Editing an antibody Fv against a bacterial restriction endonuclease

An N-terminal methionine, with its flexible, sulfur-containing side chain, marks the site that an antibody Fv is modelled to occupy on a bacterial restriction endonuclease. All structures and binding effects described here are inferred by computation rather than observed.

Target sequence: MLRIDTVLTNQELMDVFKCGNAGGMRRSKKTNSLVLIFDHTKHLYDDVWKGDTLHYTGMGAEGEQQLDFQQNKTLVESRTNGVKVHLFEVFEPKKYSYIGEVYLADEPYQEKQKDKNGLLRNVWIFPLKRK

Starting Fv: VH: QVQLQQSGAELARPGASVKLSCKASGYTFTIYDTNWVKQRTGQGLEWIGEIIPVINLAYYNEKFKGKATLTADKSSSTAYMQLSSLTSEDSAVYFCTRSSEPGIGSGNYFAYWGQGTLVTVSA VL: QAVVTQESALTTSPGETVTLTCRSSTGAVTSYNYANWVQEKPDHLFTGLIGGASNRVPGVPARFSGSLIGDKAALTITGAQTEDEAIYFCALLIGEDLVFGGGTKLTVL

The two are predicted to dock like this:
Amino acid sequence: MLRIDTVLTNQELMDVFKCGNAGGMRRSKKTNSLVLIFDHTKHLYDDVWKGDTLHYTGMGAEGEQQLDFQQNKTLVESRTNGVKVHLFEVFEPKKYSYIGEVYLADEPYQEKQKDKNGLLRNVWIFPLKRK
Amino acid sequence: QVQLQQSGAELARPGASVKLSCKASGYTFTIYDTNWVKQRTGQGLEWIGEIIPVINLAYYNEKFKGKATLTADKSSSTAYMQLSSLTSEDSAVYFCTRSSEPGIGSGNYFAYWGQGTLVTVSA
Amino acid sequence: QAVVTQESALTTSPGETVTLTCRSSTGAVTSYNYANWVQEKPDHLFTGLIGGASNRVPGVPARFSGSLIGDKAALTITGAQTEDEAIYFCALLIGEDLVFGGGTKLTVL
């Protein structure tokens, strides 16, 4: 089992979790897991720790986000679907620091954030806590 | 059936090195983590370290850093532990163990055990 | 130096319920310590019983259960059998290290 603060390359992360090579929310059916990336080096999403709770922005770079879209749905259902959710943070390019397993601690909510084109839109926010 | 077949007993001199093997069968070696455990005669258990075979990443008990080196060969489904600079304190039975579930978030470290390898260090 | 402490010995009888405990010098045992329970029989026959405090290894008899009770991890054998006479080790994840307790010798008379 990965220890907290273990640093992986992208390839090592893919090899351990059997997931894809890109994106902030990476599903793996082989390991029945969802890998979340909080990348501090990129500013497309306004992910933020508020105390012990990570407010994680869902998928959708442009326009209104949908709660039932792709891995947003996987995450909202994670309380009951048996999928284990793992968090990595990137503080330096190409270095993925393992934060641990997380869980959906509260109901997702909407807020307005700018999309990649600077246009204000509703996004879904997932409140996550470390297990 | 999950099986962990360990290499045979070792007789070594002080200052030598030995390399123990743990051959996995009955499961996909690269998706489970392997732990190594030491038991001296009449003593309890000591955790040595854990290897994540798919990326050859090891975690060590501080006591065993510099003593033990853990590696894995994916092509042969075999985990290895090398013990260096042997002393009489290294005389023990050494076990490899496997988790019960794939190596993410389960917390089941010691589900399945090899038969043990006796290492004897004597002048 | 984290120390994991277990009872050194316990005696029970066939059909009785017995509980073994596992405590940490660093504080209360929680789900984040991922308590593991392991059985040792002669000659060095080790069998994993419980991991993640309560998750039974496939094939382990249902009479073995794991839980967190107060500040400790616990292994409960409900309806002990003569073949349950063994040494039982717990292990806790403390920081990055797995730390074994000293083991409990269970006698079934």

HC and LC denote the binder's heavy and light chains, each numbered sequentially rather than by an antibody scheme. In the starting model, HC D33 and E50 hydrogen-bond to the backbone of target M1, and HC E50 also forms a salt bridge with target R3. Each variant is made from, and compared with, the current lead, initially this Fv.

The first variant combines HC G107I, at a glycine grazing target M1, with LC Y32H, at a tyrosine that lies against target K131 and hydrogen-bonds to the R130 and K131 backbone. Predicted binding is essentially unchanged. The isoleucine finds no lasting partner and the histidine only brushes K131, suggesting that the tyrosine's bonds are dispensable here.

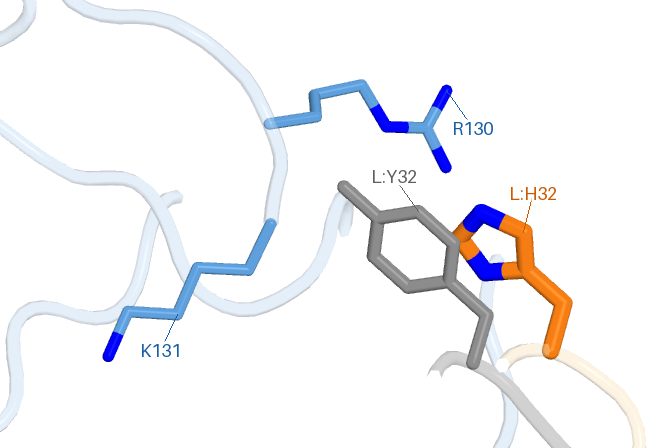
LC Y32H near target R130 and K131, with the old side chain gray, the new one orange and target residues blue. These views use one predicted model apiece and draw its polar contacts as dashes; the text follows the consensus of the predictions, so the two can differ.

HC I104V shortens a CDR-H3 side chain resting on target F17 and T31. The variant ranks level with the current lead. Valine meets target L2, F17 and H86, so a smaller hydrophobic group appears adequate.

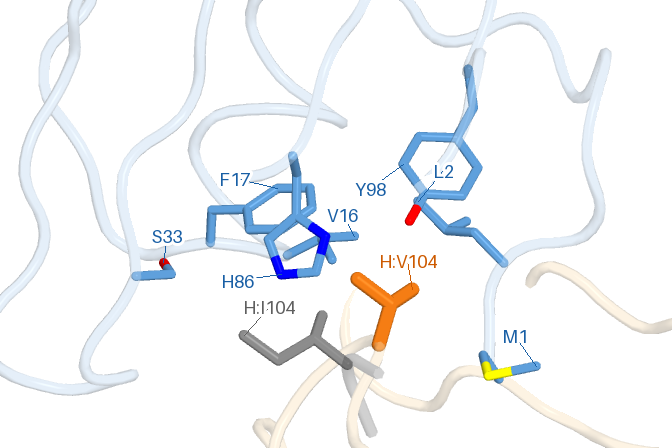
HC I104V among target L2, V16, F17 and H86.

In CDR-H2, HC I52F puts an aromatic ring where isoleucine contacts target L2. Predicted affinity falls. Phenylalanine keeps L2 and adds target M1, while HC I104 trades target T31 for L2 and V16. The ring may be too bulky, although the contacts alone do not explain the loss.

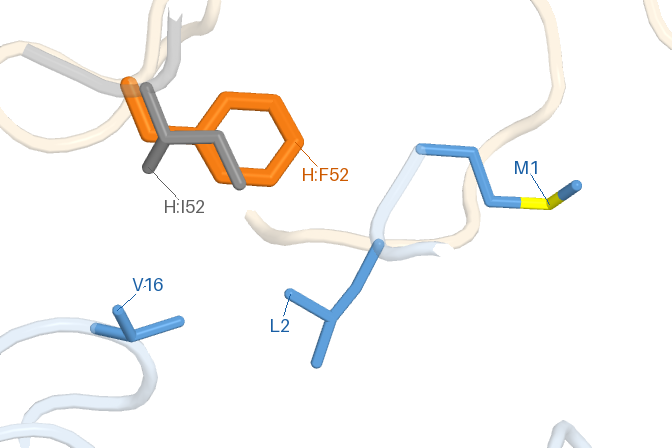
HC I52F beside target M1, L2 and V16.

HC I104T introduces a hydroxyl at the position touching target F17 and T31. Predicted affinity holds about steady. Threonine gives up that packing but hydrogen-bonds through its backbone to target H86, and HC I31 settles against target K18, perhaps compensating.

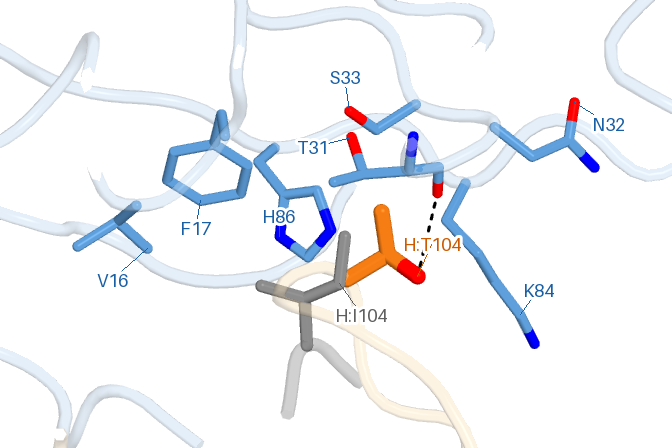
HC I104T near target F17, T31 and H86.

LC L98F enlarges a CDR-L3 leucine with no persistent target contact. This variant is predicted to bind worse. The phenylalanine also lacks a partner, while HC I104 moves from target T31 to H86. The cause is unclear and may be indirect.

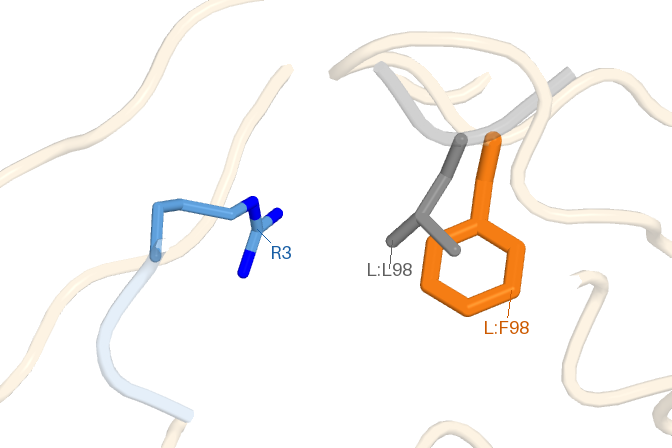
LC L98F with target R3.

HC I31D replaces a CDR-H1 isoleucine that only skims target K18. Predicted binding is improved, and this variant becomes the current lead. Aspartate forms a salt bridge with K18, and HC I104 leaves target T31 for V16 and H86. Giving the positively charged lysine an acidic partner probably accounts for the gain.

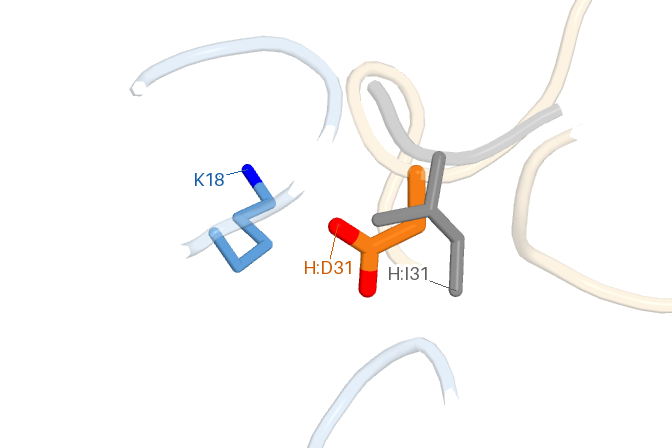
HC I31D beside target K18.

The next variant pairs HC V54K, at a valine touching target D15 and V16, with HC I104Y, at an isoleucine now nestled among target L2, V16, F17 and H86. The predicted loss is large. The pose shifts, lysine retains only D15, and tyrosine retains only V16 and F17. Added charge or bulk may disrupt this largely nonpolar patch, but the two effects cannot be separated.

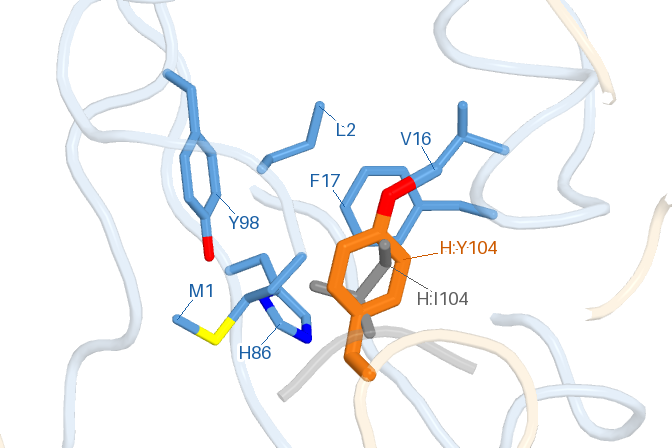
HC I104Y among target L2, V16, F17 and H86.

HC I52A and HC Y59R both alter residues lying against target L2. The tyrosine also contacts target R3 and hydrogen-bonds to its backbone and to target T6. Predicted affinity falls sharply. Alanine loses touch with the target, while arginine engages M1 and brings its positive charge close to R3, which loses its salt bridge to HC E50. Lost packing and charge repulsion plausibly outweigh a new bridge from HC D31 to target K30.

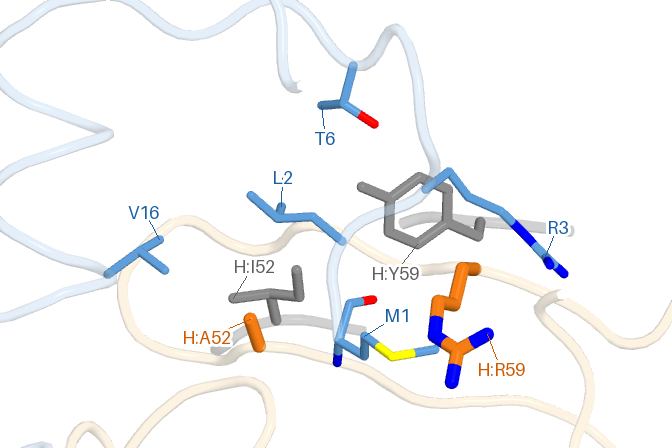
HC Y59R and I52A near target M1, L2, R3 and T6.

HC D33Q changes the aspartate bonded to the target M1 backbone, and accompanies HC G105R, at a glycine lightly touching target M1, K84 and E101. The variant ranks far lower. Both new residues make only glancing contact, and target R3 switches its salt bridge from HC E50 to LC D97. An acid may suit the target's amino terminus better than an amide, though the arginine could also be responsible.

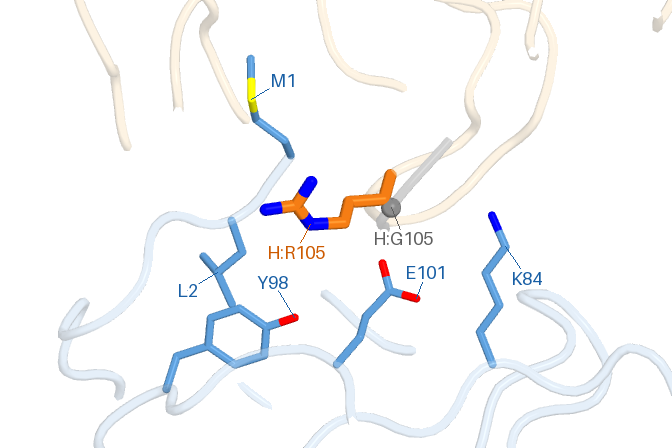
HC G105R near target M1, K84 and E101.

HC G105S edits the same glycine, alongside LC Y34L, at a tyrosine flanking target M1. There is no clear predicted gain or loss. Serine brushes target M1 and K84, and leucine makes no sustained contact. The tyrosine's packing against M1 therefore seems expendable in this combination.

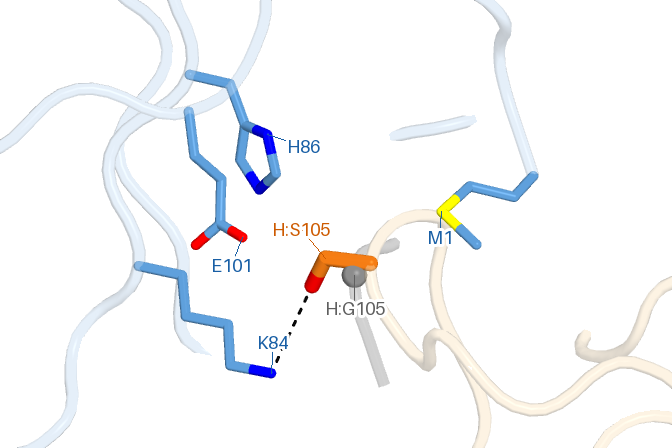
HC G105S near target M1, K84, H86 and E101.

HC I104V recurs on the lead carrying HC D31, where the isoleucine touches target L2, V16, F17 and H86. Predicted binding is again about unchanged. Valine keeps all but V16, apparently preserving enough of the hydrophobic fit.

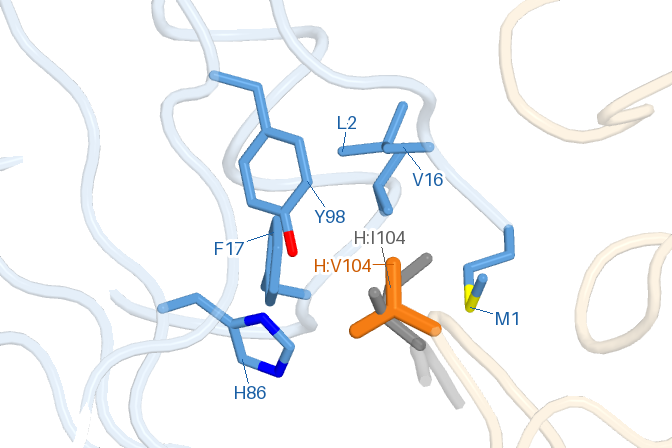
HC I104V with target L2, V16, F17, H86 and Y98.

HC D31S replaces the salt-bridge partner of target K18, while HC Y59K replaces the tyrosine spanning target L2, R3 and T6. Predicted binding is greatly reduced. Serine has no stable partner, and lysine lies against target M1 and R3 without the tyrosine's hydrogen bonds. R3 also loses its bonds to HC E50 and LC E96. The resemblance to the HC Y59R variant suggests that positive charge is unwelcome here, although neither edit is tested alone.

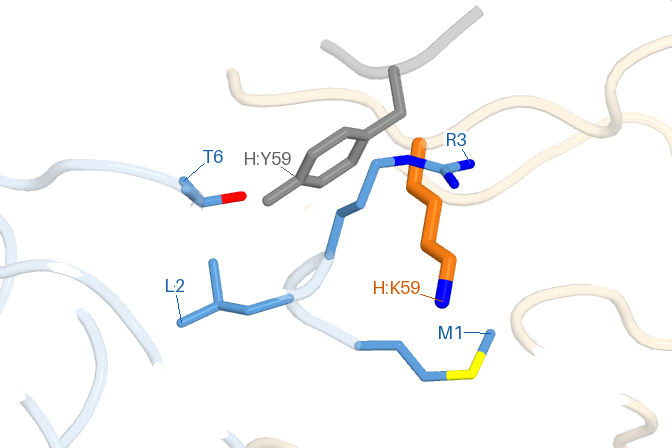
HC Y59K beside target M1, L2, R3 and T6.

HC Y109D and LC Y32D substitute aspartates for tyrosines resting on target M1 and K131, respectively. The result is a predicted loss. Neither aspartate holds a target contact. Because the earlier LC Y32H variant is tolerated, removing the ring beside M1 is the likelier cause, but this remains an inference.

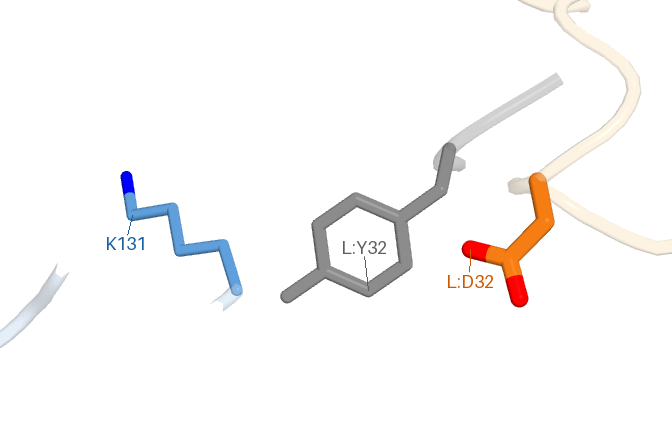
LC Y32D with target K131.

LC Y32R changes the tyrosine against target K131, and LC E96S changes a glutamate that touches target R3 and hydrogen-bonds to it through its own backbone. Predicted affinity rises, and both edits join the current lead. Arginine contacts K131 and hydrogen-bonds to its backbone, while serine preserves the R3 interactions. The long, basic side chain may suit the target's carboxyl end, but either edit could supply the gain.

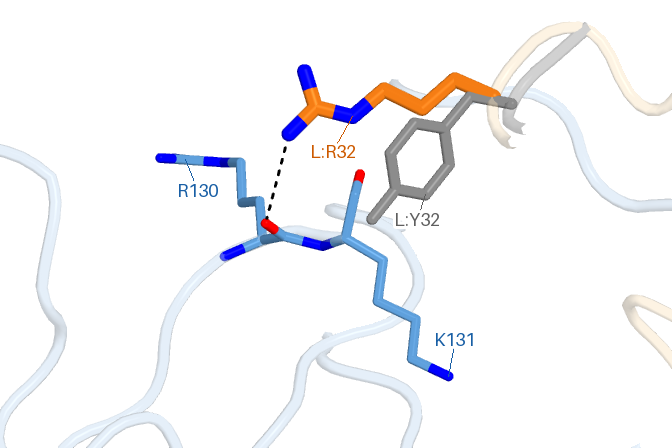
LC Y32R beside target R130 and K131.

HC I55F enlarges an isoleucine seated on the helical target residues E12 and V16, and LC L98P replaces a leucine just reaching target R3. This variant is predicted to bind far worse. Its placement on the target is too uncertain for contacts to be assigned. Crowding at the helix and distortion of CDR-L3 by proline are both possible.

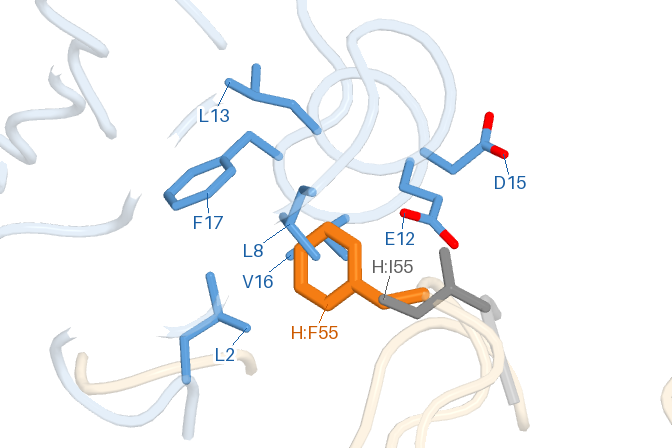
HC I55F, overlaid on the earlier design's pose, near target E12, D15 and V16.

The best design overall carries HC I31D, LC Y32R and LC E96S. It ranks far higher than the starting Fv, and its interface is predicted with confidence.

Final Fv: VH: QVQLQQSGAELARPGASVKLSCKASGYTFTDYDTNWVKQRTGQGLEWIGEIIPVINLAYYNEKFKGKATLTADKSSSTAYMQLSSLTSEDSAVYFCTRSSEPGIGSGNYFAYWGQGTLVTVSA VL: QAVVTQESALTTSPGETVTLTCRSSTGAVTSRNYANWVQEKPDHLFTGLIGGASNRVPGVPARFSGSLIGDKAALTITGAQTEDEAIYFCALLIGSDLVFGGGTKLTVL

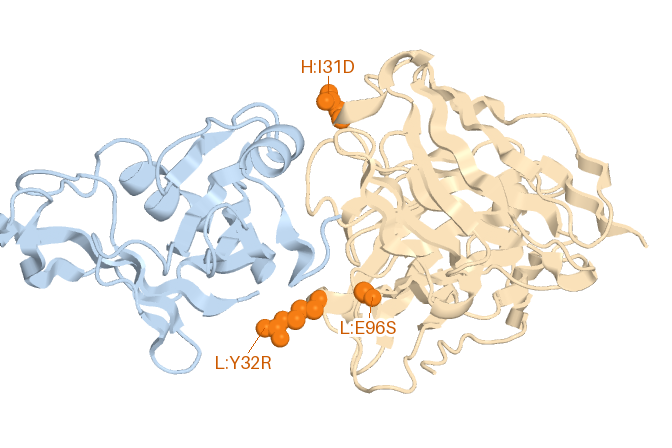
The final complex, with the target pale blue, the binder pale orange and the side chains from HC I31D, LC Y32R and LC E96S as orange spheres.

The predictions favor a binder that surrounds the target's first three residues with acidic and hydrophobic groups. HC D33 and E50 hold the target M1 backbone, HC E50 pairs with target R3, HC Y109 covers M1, HC I52 meets target L2, and HC Y59 combines aromatic packing with hydrogen bonds. Branched aliphatic residues at HC 54, 55 and 104 line the surface around target V16 and F17, with valine or threonine also tolerated at HC 104. An acid at HC 31, which reaches target K18 and K30 in the final model, gives the only predicted gain traced to a single edit. LC R32 and S96 are favored as a pair.

The predictions disfavor phenylalanine at HC 52 and LC 98. Less certainly, because the edits come in pairs, they argue against basic residues at HC 54, 59 and 105, aromatic rings at HC 55 and 104, alanine at HC 52, proline at LC 98, and giving up HC D31, D33 or Y109.